User: The target is a polyketide cyclase from Mycena: MSHTHSPCITASVLVEASPDVCFDFVRSGMKQTHWALGSMEREEVEPGLFCGTSLFTYNKLYIRIVAQPELRLVDYYTGTSPASLRFGTSTRVIDSSCVGEVAGNALIVMTTWRHSSTSDADWELKSHFWPTEIALIKARIEYEQRSPEQAVAAPQTSAESAA

The starting minibinder is: MKYKDFKKKMKKEVKESPEYSEEQVEIGEEILELMDLAFDLVEKLPLNKDTKKIVLMMLKKATFDSYGDTEVAKFIKKKLEEEFFPDEQ

Backbone model:
């Protein structure tokens, strides 16, 4: 390997929406279709458990989402089967006044941790995707604020065929 | 042309157009910055050309899905597709 990567990647973004709105967005497994670039054709296979298809491997990926509302914290567990889910990603939403920005708006902080089985190539790929995915999160939340009917519409899979 | 040149041209055209409100100019700038991230990302990816094109098309879809059918978004999407996505036509 040509260089060593950090064991975790963190990105953050300021969003012109309340912390509760942002938390509700990032805890929603189906709304991940607007920003999660490595997962296509997502569906909820049982409450809180989602399945999609990896853009890169074309294998099934399972995601379990565990939210802690008191902390506005969302943990994401992923794996190739429901029996093999492992913690890998966490999103925290706080009031943006904590960094001297507008009170009542949000700061979203999203961190992913490298599993020991993750290849250098896959980790490098994720490090490139992370800033773009959080920018898409911001864009989609702010769009839904401008167009409230879109917040309740059934999401189209964003990773579906581009044709 | 390169995306950076396209971005500069579109920012100027949108900002100087009397048809677009201040909100629409901001939307256009946000779209152009997201696509800038998309092109920069694809440049860095250790993937073959065909796969990079698929990733770029998905990033385009994700970006424009977040701005709906606003007039400025439709304009930028049309120009972007004409310049960089001719196979989609």
């Amino acid at each position: 390997m040509s260089h060593t990567h950090s064991p975790c990647i963190t990105a953050s973004v300021l969003v012109e929406a309340s912390p509760d709105v942002c938390f509700d967005f990032v805890r929603s497994g189906m709304k991940q279709t607007h920003w999660a670039l490595g997962s296509m054709e997502r569906e909820e296979v049982e409450p809180g458990l989602f399945c999609g298809t990896s853009l890169f491997t074309y294998n099934k990926l399972y995601i379990r989402i565990v939210a802690q509302p008191e902390l506005r914290l969302v943990d994401y567990y992923t794996g190739t089967s429901p029996a093999s889910l492992r913690f890998g990603t966490s999103t925290r939403v706080i009031d943006s006044s904590c960094v001297g920005e507008v009170a009542g708006n949000a700061l979203i902080v999203m961190t992913t941790w490298r599993h020991s089985s993750t290849s250098d190539a896959d980790w490098e790929l994720k490090s490139h995707f992370w800033p773009t995915e959080i920018a898409l999160i911001k864009a989609r939340i702010e769009y839904e604020q401008r167009s409230p009917e879109q917040a309740v519409a059934a999401p189209q899979t964003s990773a579906e065929s581009a044709a | 042309m390169k995306y950076k040149d396209f971005k500069k041209k579109m920012k100027k055209e949108v900002k100087e157009s009397p048809e677009y409100s201040e909100e629409q100019v901001e939307i256009g700038e946000e779209i152009l910055e997201l696509m800038d991230l998309a092109f920069d990302l694809v440049e860095k990816l250790p993937l073959n050309k065909d796969t990079k094109k698929i990733v770029l098309m998905m990033l385009k879809k994700a970006t424009f899905d977040s701005y709906g059918d606003t007039e400025v978004a439709k304009f930028i999407k049309k120009k972007l597709e004409e310049e960089f996505f001719p196979d989609e036509q």

Where do they meet?

Advisor: The site is mostly helical. Binder helix 2 lies along target His128, Phe129, Thr132 and Ala135, while helix 3 reaches target Leu136, Ala139, Arg140 and the loop residues Leu37 and Leu55. All structures and outcomes here are computed predictions, not assay results.

User: How would binding shift with K44F/D65N?

Advisor: Binder Lys44 rests against target His128, and binder Asp65 makes a backbone hydrogen bond with target Arg140. Binding would likely weaken. No reliable pose emerges, so contacts cannot explain why.

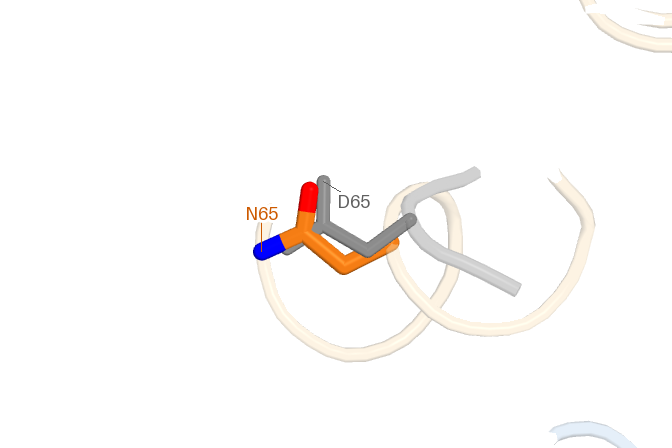
D65N, with the old side chain gray and the new orange; target residues, blue in close-ups, are too distant to appear. Only one of the repeated predictions is pictured each time, with dashes for its possible hydrogen bonds; the discussion ignores those that don't recur across predictions.

User: Is K61Q/S66W tolerated without loss of affinity?

Advisor: Binder Lys61 has no steady partner, while Ser66 touches target Ala139 and Arg140. Predicted affinity falls sharply. The pose is uncertain, though tryptophan may be too bulky here.

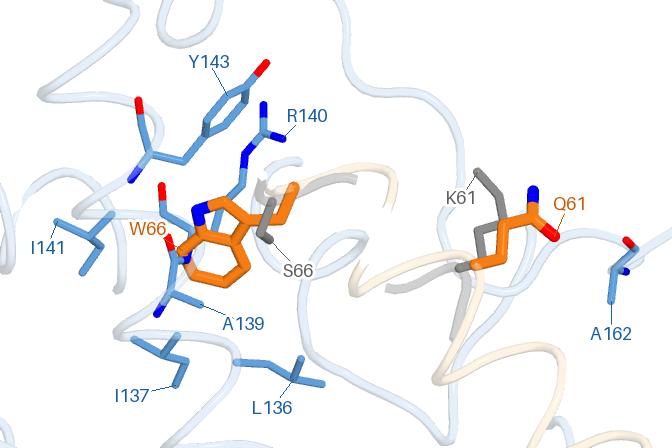
K61Q/S66W laid onto the parent's pose, near target Leu136, Ala139, Arg140 and Tyr143.

User: How does A62R/Y67F affect the thermodynamic favourability of binding?

Advisor: Binder Ala62 and Tyr67 touch target Leu136 and Ala139, respectively. Computed favourability rises greatly, and this design becomes the parent. Binder Arg62 hydrogen-bonds to the backbone of target Thr33, Ala36 and Ser39 and touches His34. Binder Phe67 keeps the old contact, and Ser66 gains a backbone hydrogen bond with target Arg146. Arginine's reach to backbone carbonyls plausibly drives the gain, though neither mutation is tested alone.

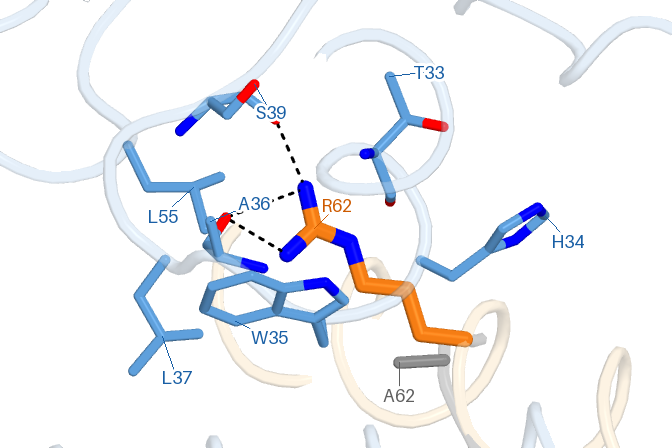
A62R beside target Thr33, His34, Ala36 and Ser39.

User: Is binding impaired by T51S/M58E?

Advisor: Binder Thr51 grazes target Tyr58, and binder Met58 contacts target Met40 and Leu55. Predicted binding is enhanced, making this the parent. Binder Ser51 has no steady contact, Glu58 retains only target Leu55, and binder Val55 gains target Phe56, while Arg62 leaves target His34. These exchanges do not clearly explain the gain.

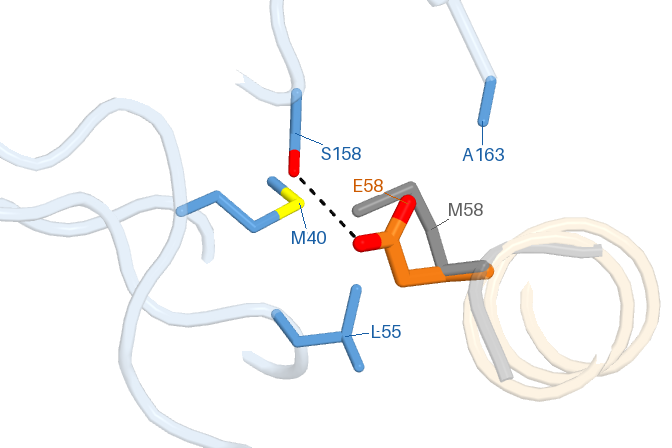
M58E with target Met40 and Leu55.

User: How would binding shift with L41Y/S66I?

Advisor: Binder Leu41 nestles among target His128, Phe129 and Thr132; binder Ser66 meets target Ala139, Arg140 and Arg146. Binding would likely weaken greatly. The tyrosine moves to target Pro131, the isoleucine trades the Arg146 bond for contact with target Tyr143, and binder Arg62 loses target Thr33. The larger side chains may displace the binder.

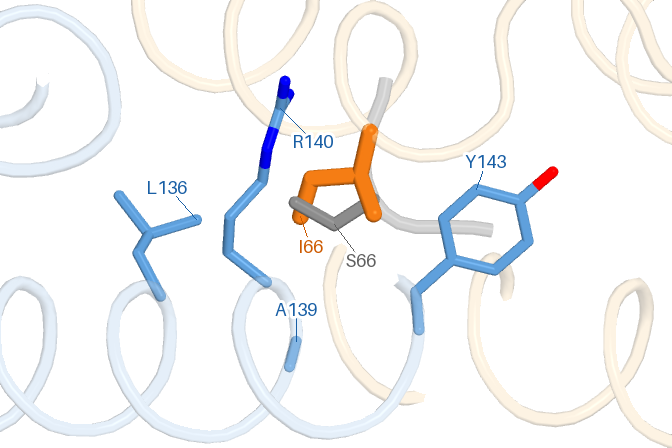
S66I among target Leu136, Ala139, Arg140 and Tyr143.

User: Is L37I/P46E tolerated?

Advisor: Binder Leu37 and Pro46 sit against target Pro131 and Leu125, respectively. Much predicted affinity is lost. The isoleucine shifts to target Thr132, the glutamate finds no partner, and binder Arg62 loses target Ser39. Disturbed nonpolar packing is a likely cause.

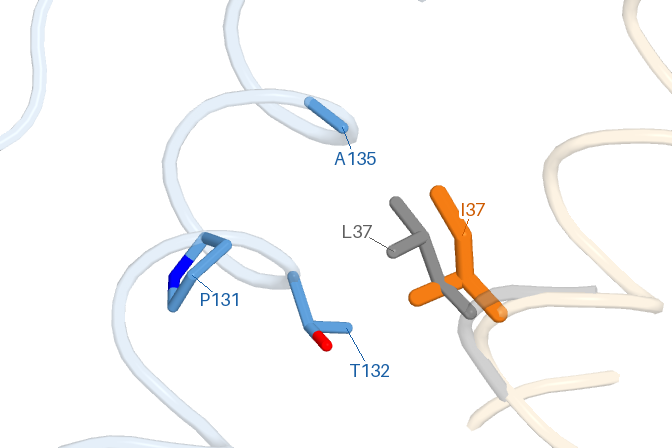
L37I near target Pro131, Thr132 and Ala135.

User: What does D65E/S66N do to the favourability of binding?

Advisor: Binder Asp65 and Ser66 make backbone hydrogen bonds with target Arg140 and Arg146, respectively. Computed favourability goes up, and this becomes the parent. Both bonds persist, and the glutamate adds one to target His34, perhaps through its extra length. The asparagine keeps serine's packing against target Ala139 and Arg140, and binder Arg62 gains target Leu136.

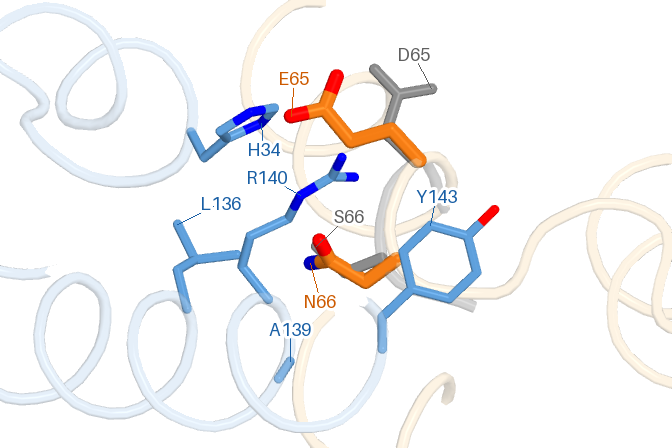
D65E/S66N with target His34, Ala139 and Arg140.

User: Does L34Q/E58P impair binding?

Advisor: Binder Leu34 and Glu58 contact target Ala135 and Leu55, respectively. Modelled binding is severely impaired. Those contacts survive, but binder Arg62 and Glu65 lose their bonds to target Ser39 and Arg140. Proline may distort helix 3, and glutamine may suit the nonpolar alanine poorly.

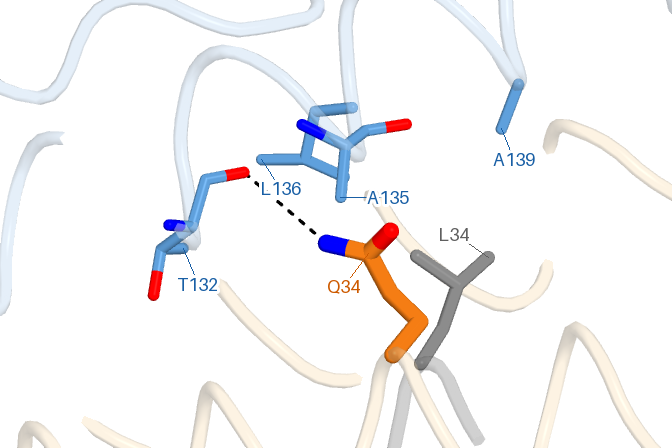
L34Q beside target Thr132, Ala135, Leu136 and Ala139.

User: How would binding respond to E58P/E65K?

Advisor: Binder Glu58 touches target Leu55, and binder Glu65 bonds with target His34 and Arg140. Binding would probably weaken sharply. The proline touches target Leu55 and Phe56, while the lysine loses both bonds and rests on target Thr33. Helix strain and positive charge near Arg140 could both contribute.

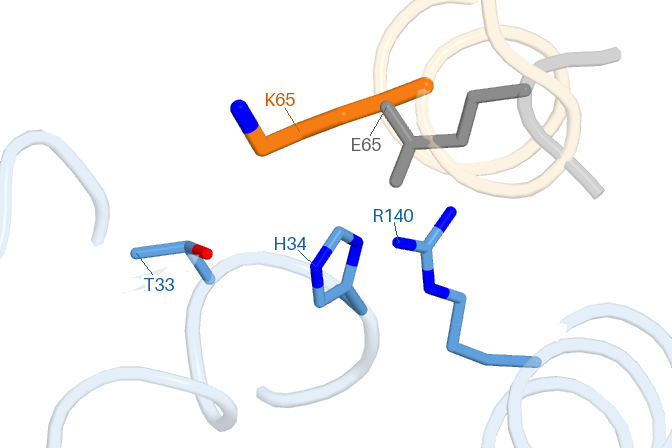
E65K near target Thr33, His34 and Arg140.

User: Does affinity survive E30S/E65R?

Advisor: Binder Glu30 lies near the like-charged target Glu142, and binder Glu65 holds target His34 and Arg140. Predicted affinity drops steeply. The serine has no steady contact, and the arginine gives up both bonds, touching target Gln156. Losing them probably outweighs any relief from repulsion.

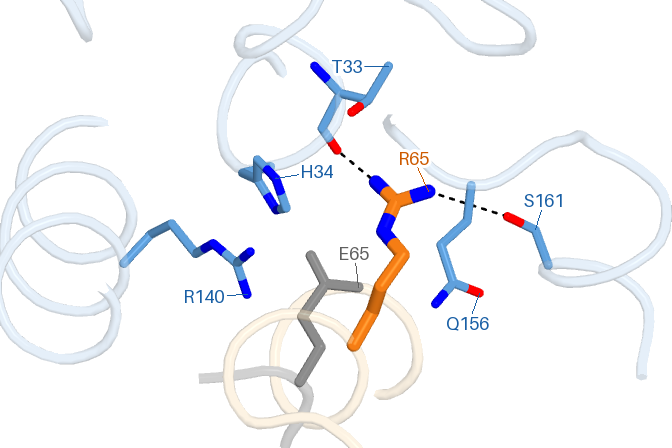
E65R with target Thr33, His34, Arg140 and Gln156.

User: How is favourability affected by L37F/I54L?

Advisor: Binder Leu37 meets target Pro131, and binder Ile54 brushes target Tyr58. Computed favourability goes far down. The phenylalanine moves to target Ala135, the new leucine lacks a partner, and binder Arg62 loses target Leu136. The ring may fit poorly between the helices.

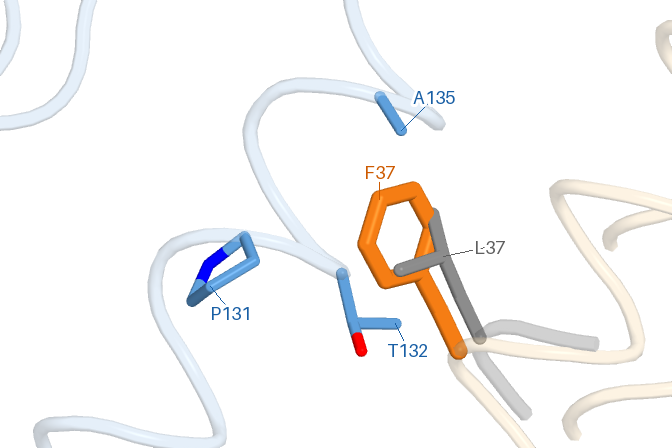
L37F beside target Pro131, Thr132 and Ala135.

User: Is binding impaired by L41G/L45R?

Advisor: Binder Leu41 contacts target His128, Phe129 and Thr132; binder Leu45 contacts target Phe56 and Leu125. Predicted binding is roughly preserved, and the parent stays. The glycine makes little contact, but the arginine keeps Leu125 and bonds to target Ala121's backbone. Binder Leu34, Leu37 and Val42 also gain contacts, which may compensate.

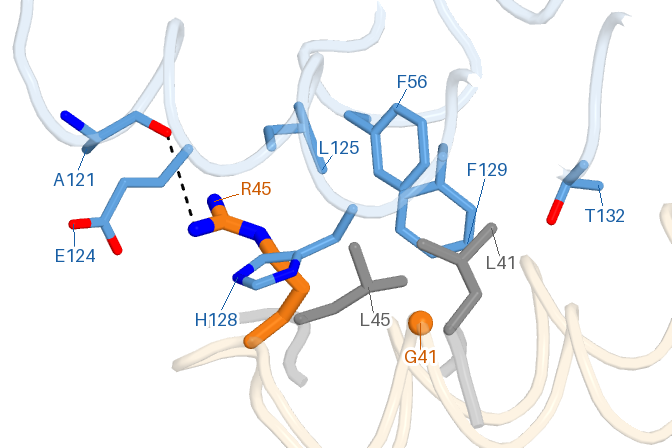
L41G/L45R among target Phe56, Ala121, Leu125, His128 and Phe129.

User: How would binding shift with E30D/S51E?

Advisor: Binder Glu30 neighbours target Glu142, and binder Ser51 skims target Tyr58 in this parent. Binding would likely weaken greatly. The aspartate stays near Glu142 but gains a salt bridge with target Arg146, and the new glutamate has no steady partner. The contacts do not explain so large a loss.

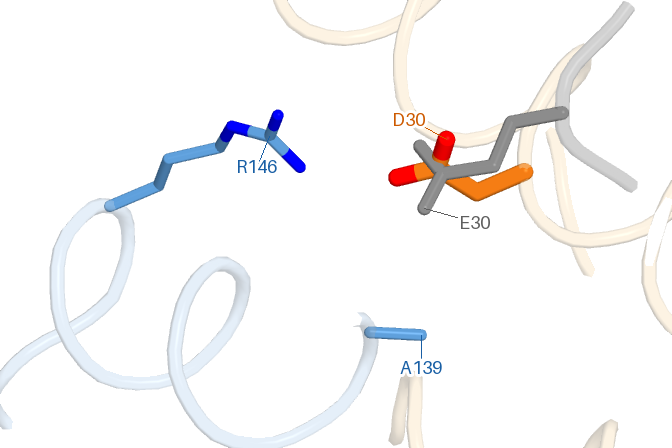
E30D with target Ala139 and Arg146.

User: Is L37F/L47F tolerated without loss of affinity?

Advisor: Binder Leu37 rests on target Pro131, and binder Leu47 just reaches target Phe56. A large affinity loss is predicted. Yet binder Phe37 touches target Pro131, Thr132 and Ala135, and binder Phe47 settles against Phe56. The added contact leaves the loss unexplained, though crowding is possible.

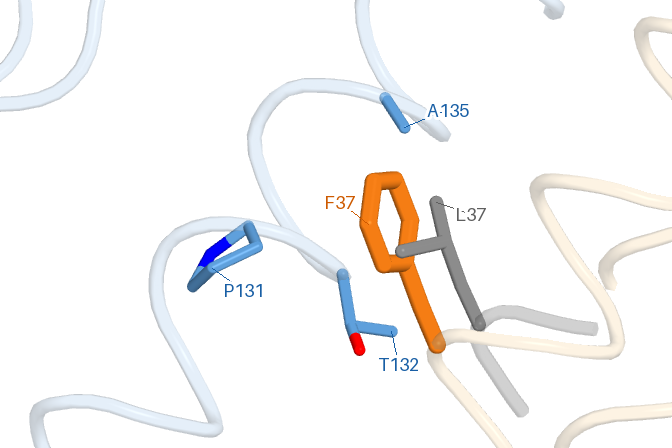
L37F facing target Pro131, Thr132 and Ala135.

User: How does L34F/L37K affect favourability?

Advisor: These binder leucines touch target Ala135 and Pro131, respectively. Computed favourability goes down. The phenylalanine adds target Thr132 and Leu136, but the lysine has no steady contact, and hydrogen bonds to target Ser39 and His34 disappear. Those losses probably outweigh the extra packing.

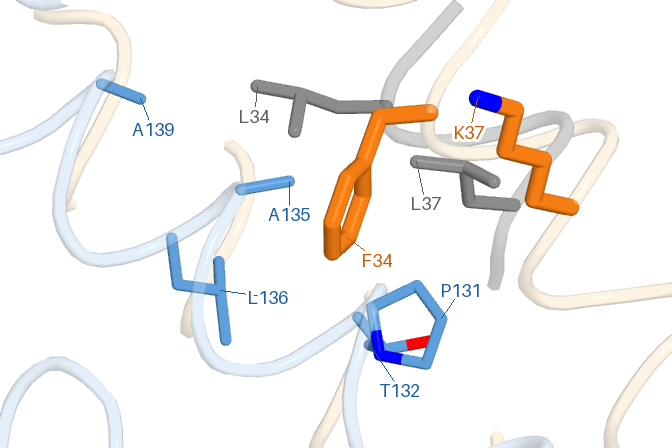
L34F/L37K near target Pro131, Thr132, Ala135 and Leu136.

User: Does K44E/N66D impair binding?

Advisor: Binder Lys44 lies against target His128; binder Asn66 meets target Ala139, Arg140 and Arg146. Modelled binding is badly impaired. The new glutamate only grazes His128. The aspartate bonds to target His34 and still touches Arg140, while binder Glu65 loses its bonds to both. The adjacent acids may compete for the same partners.

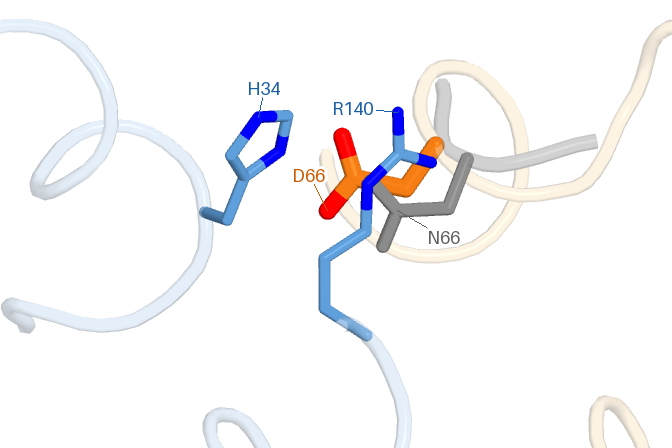
N66D with target His34 and Arg140, the parent laid onto the new pose.

User: Which design is best overall?

Advisor: The one carrying T51S/M58E/A62R/D65E/S66N/Y67F, predicted to bind far better than the start, with a confidently modelled interface: MKYKDFKKKMKKEVKESPEYSEEQVEIGEEILELMDLAFDLVEKLPLNKDSKKIVLMELKKRTFENFGDTEVAKFIKKKLEEEFFPDEQ

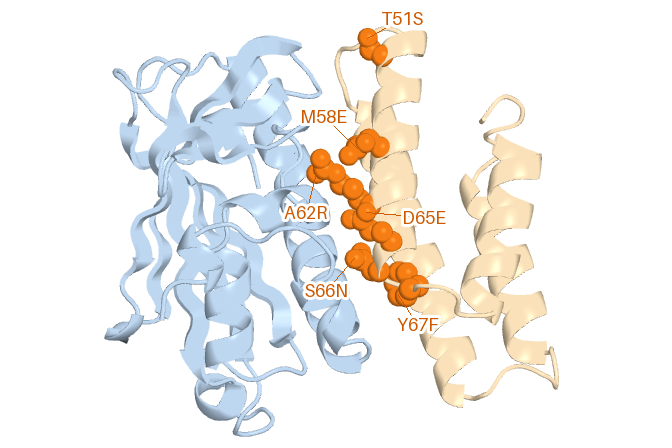
The final complex, with the target pale blue, the binder pale orange and side chains changed from the start as orange spheres.

User: What does this target want from a binder?

Advisor: Mutations come in pairs here, so individual preferences are inferences. On binder helix 3, the predictions favor Arg62 bonding to the backbone of target Thr33, Ala36 and Ser39, binder Glu65 reaching target His34 and Arg140, and a modest, neutral residue such as asparagine at binder position 66.

On helix 2, they favor leucines at 34 and 37 against target Ala135 and Pro131. Binder Leu41, Leu45, Pro46 and Val55 add nonpolar packing, although the first two can be replaced together by glycine and arginine at little predicted cost.

They disfavor designs with proline at binder position 58, positive charge at 65, bulk or an acid at 66, tyrosine at 41, or isoleucine, phenylalanine or lysine at 37.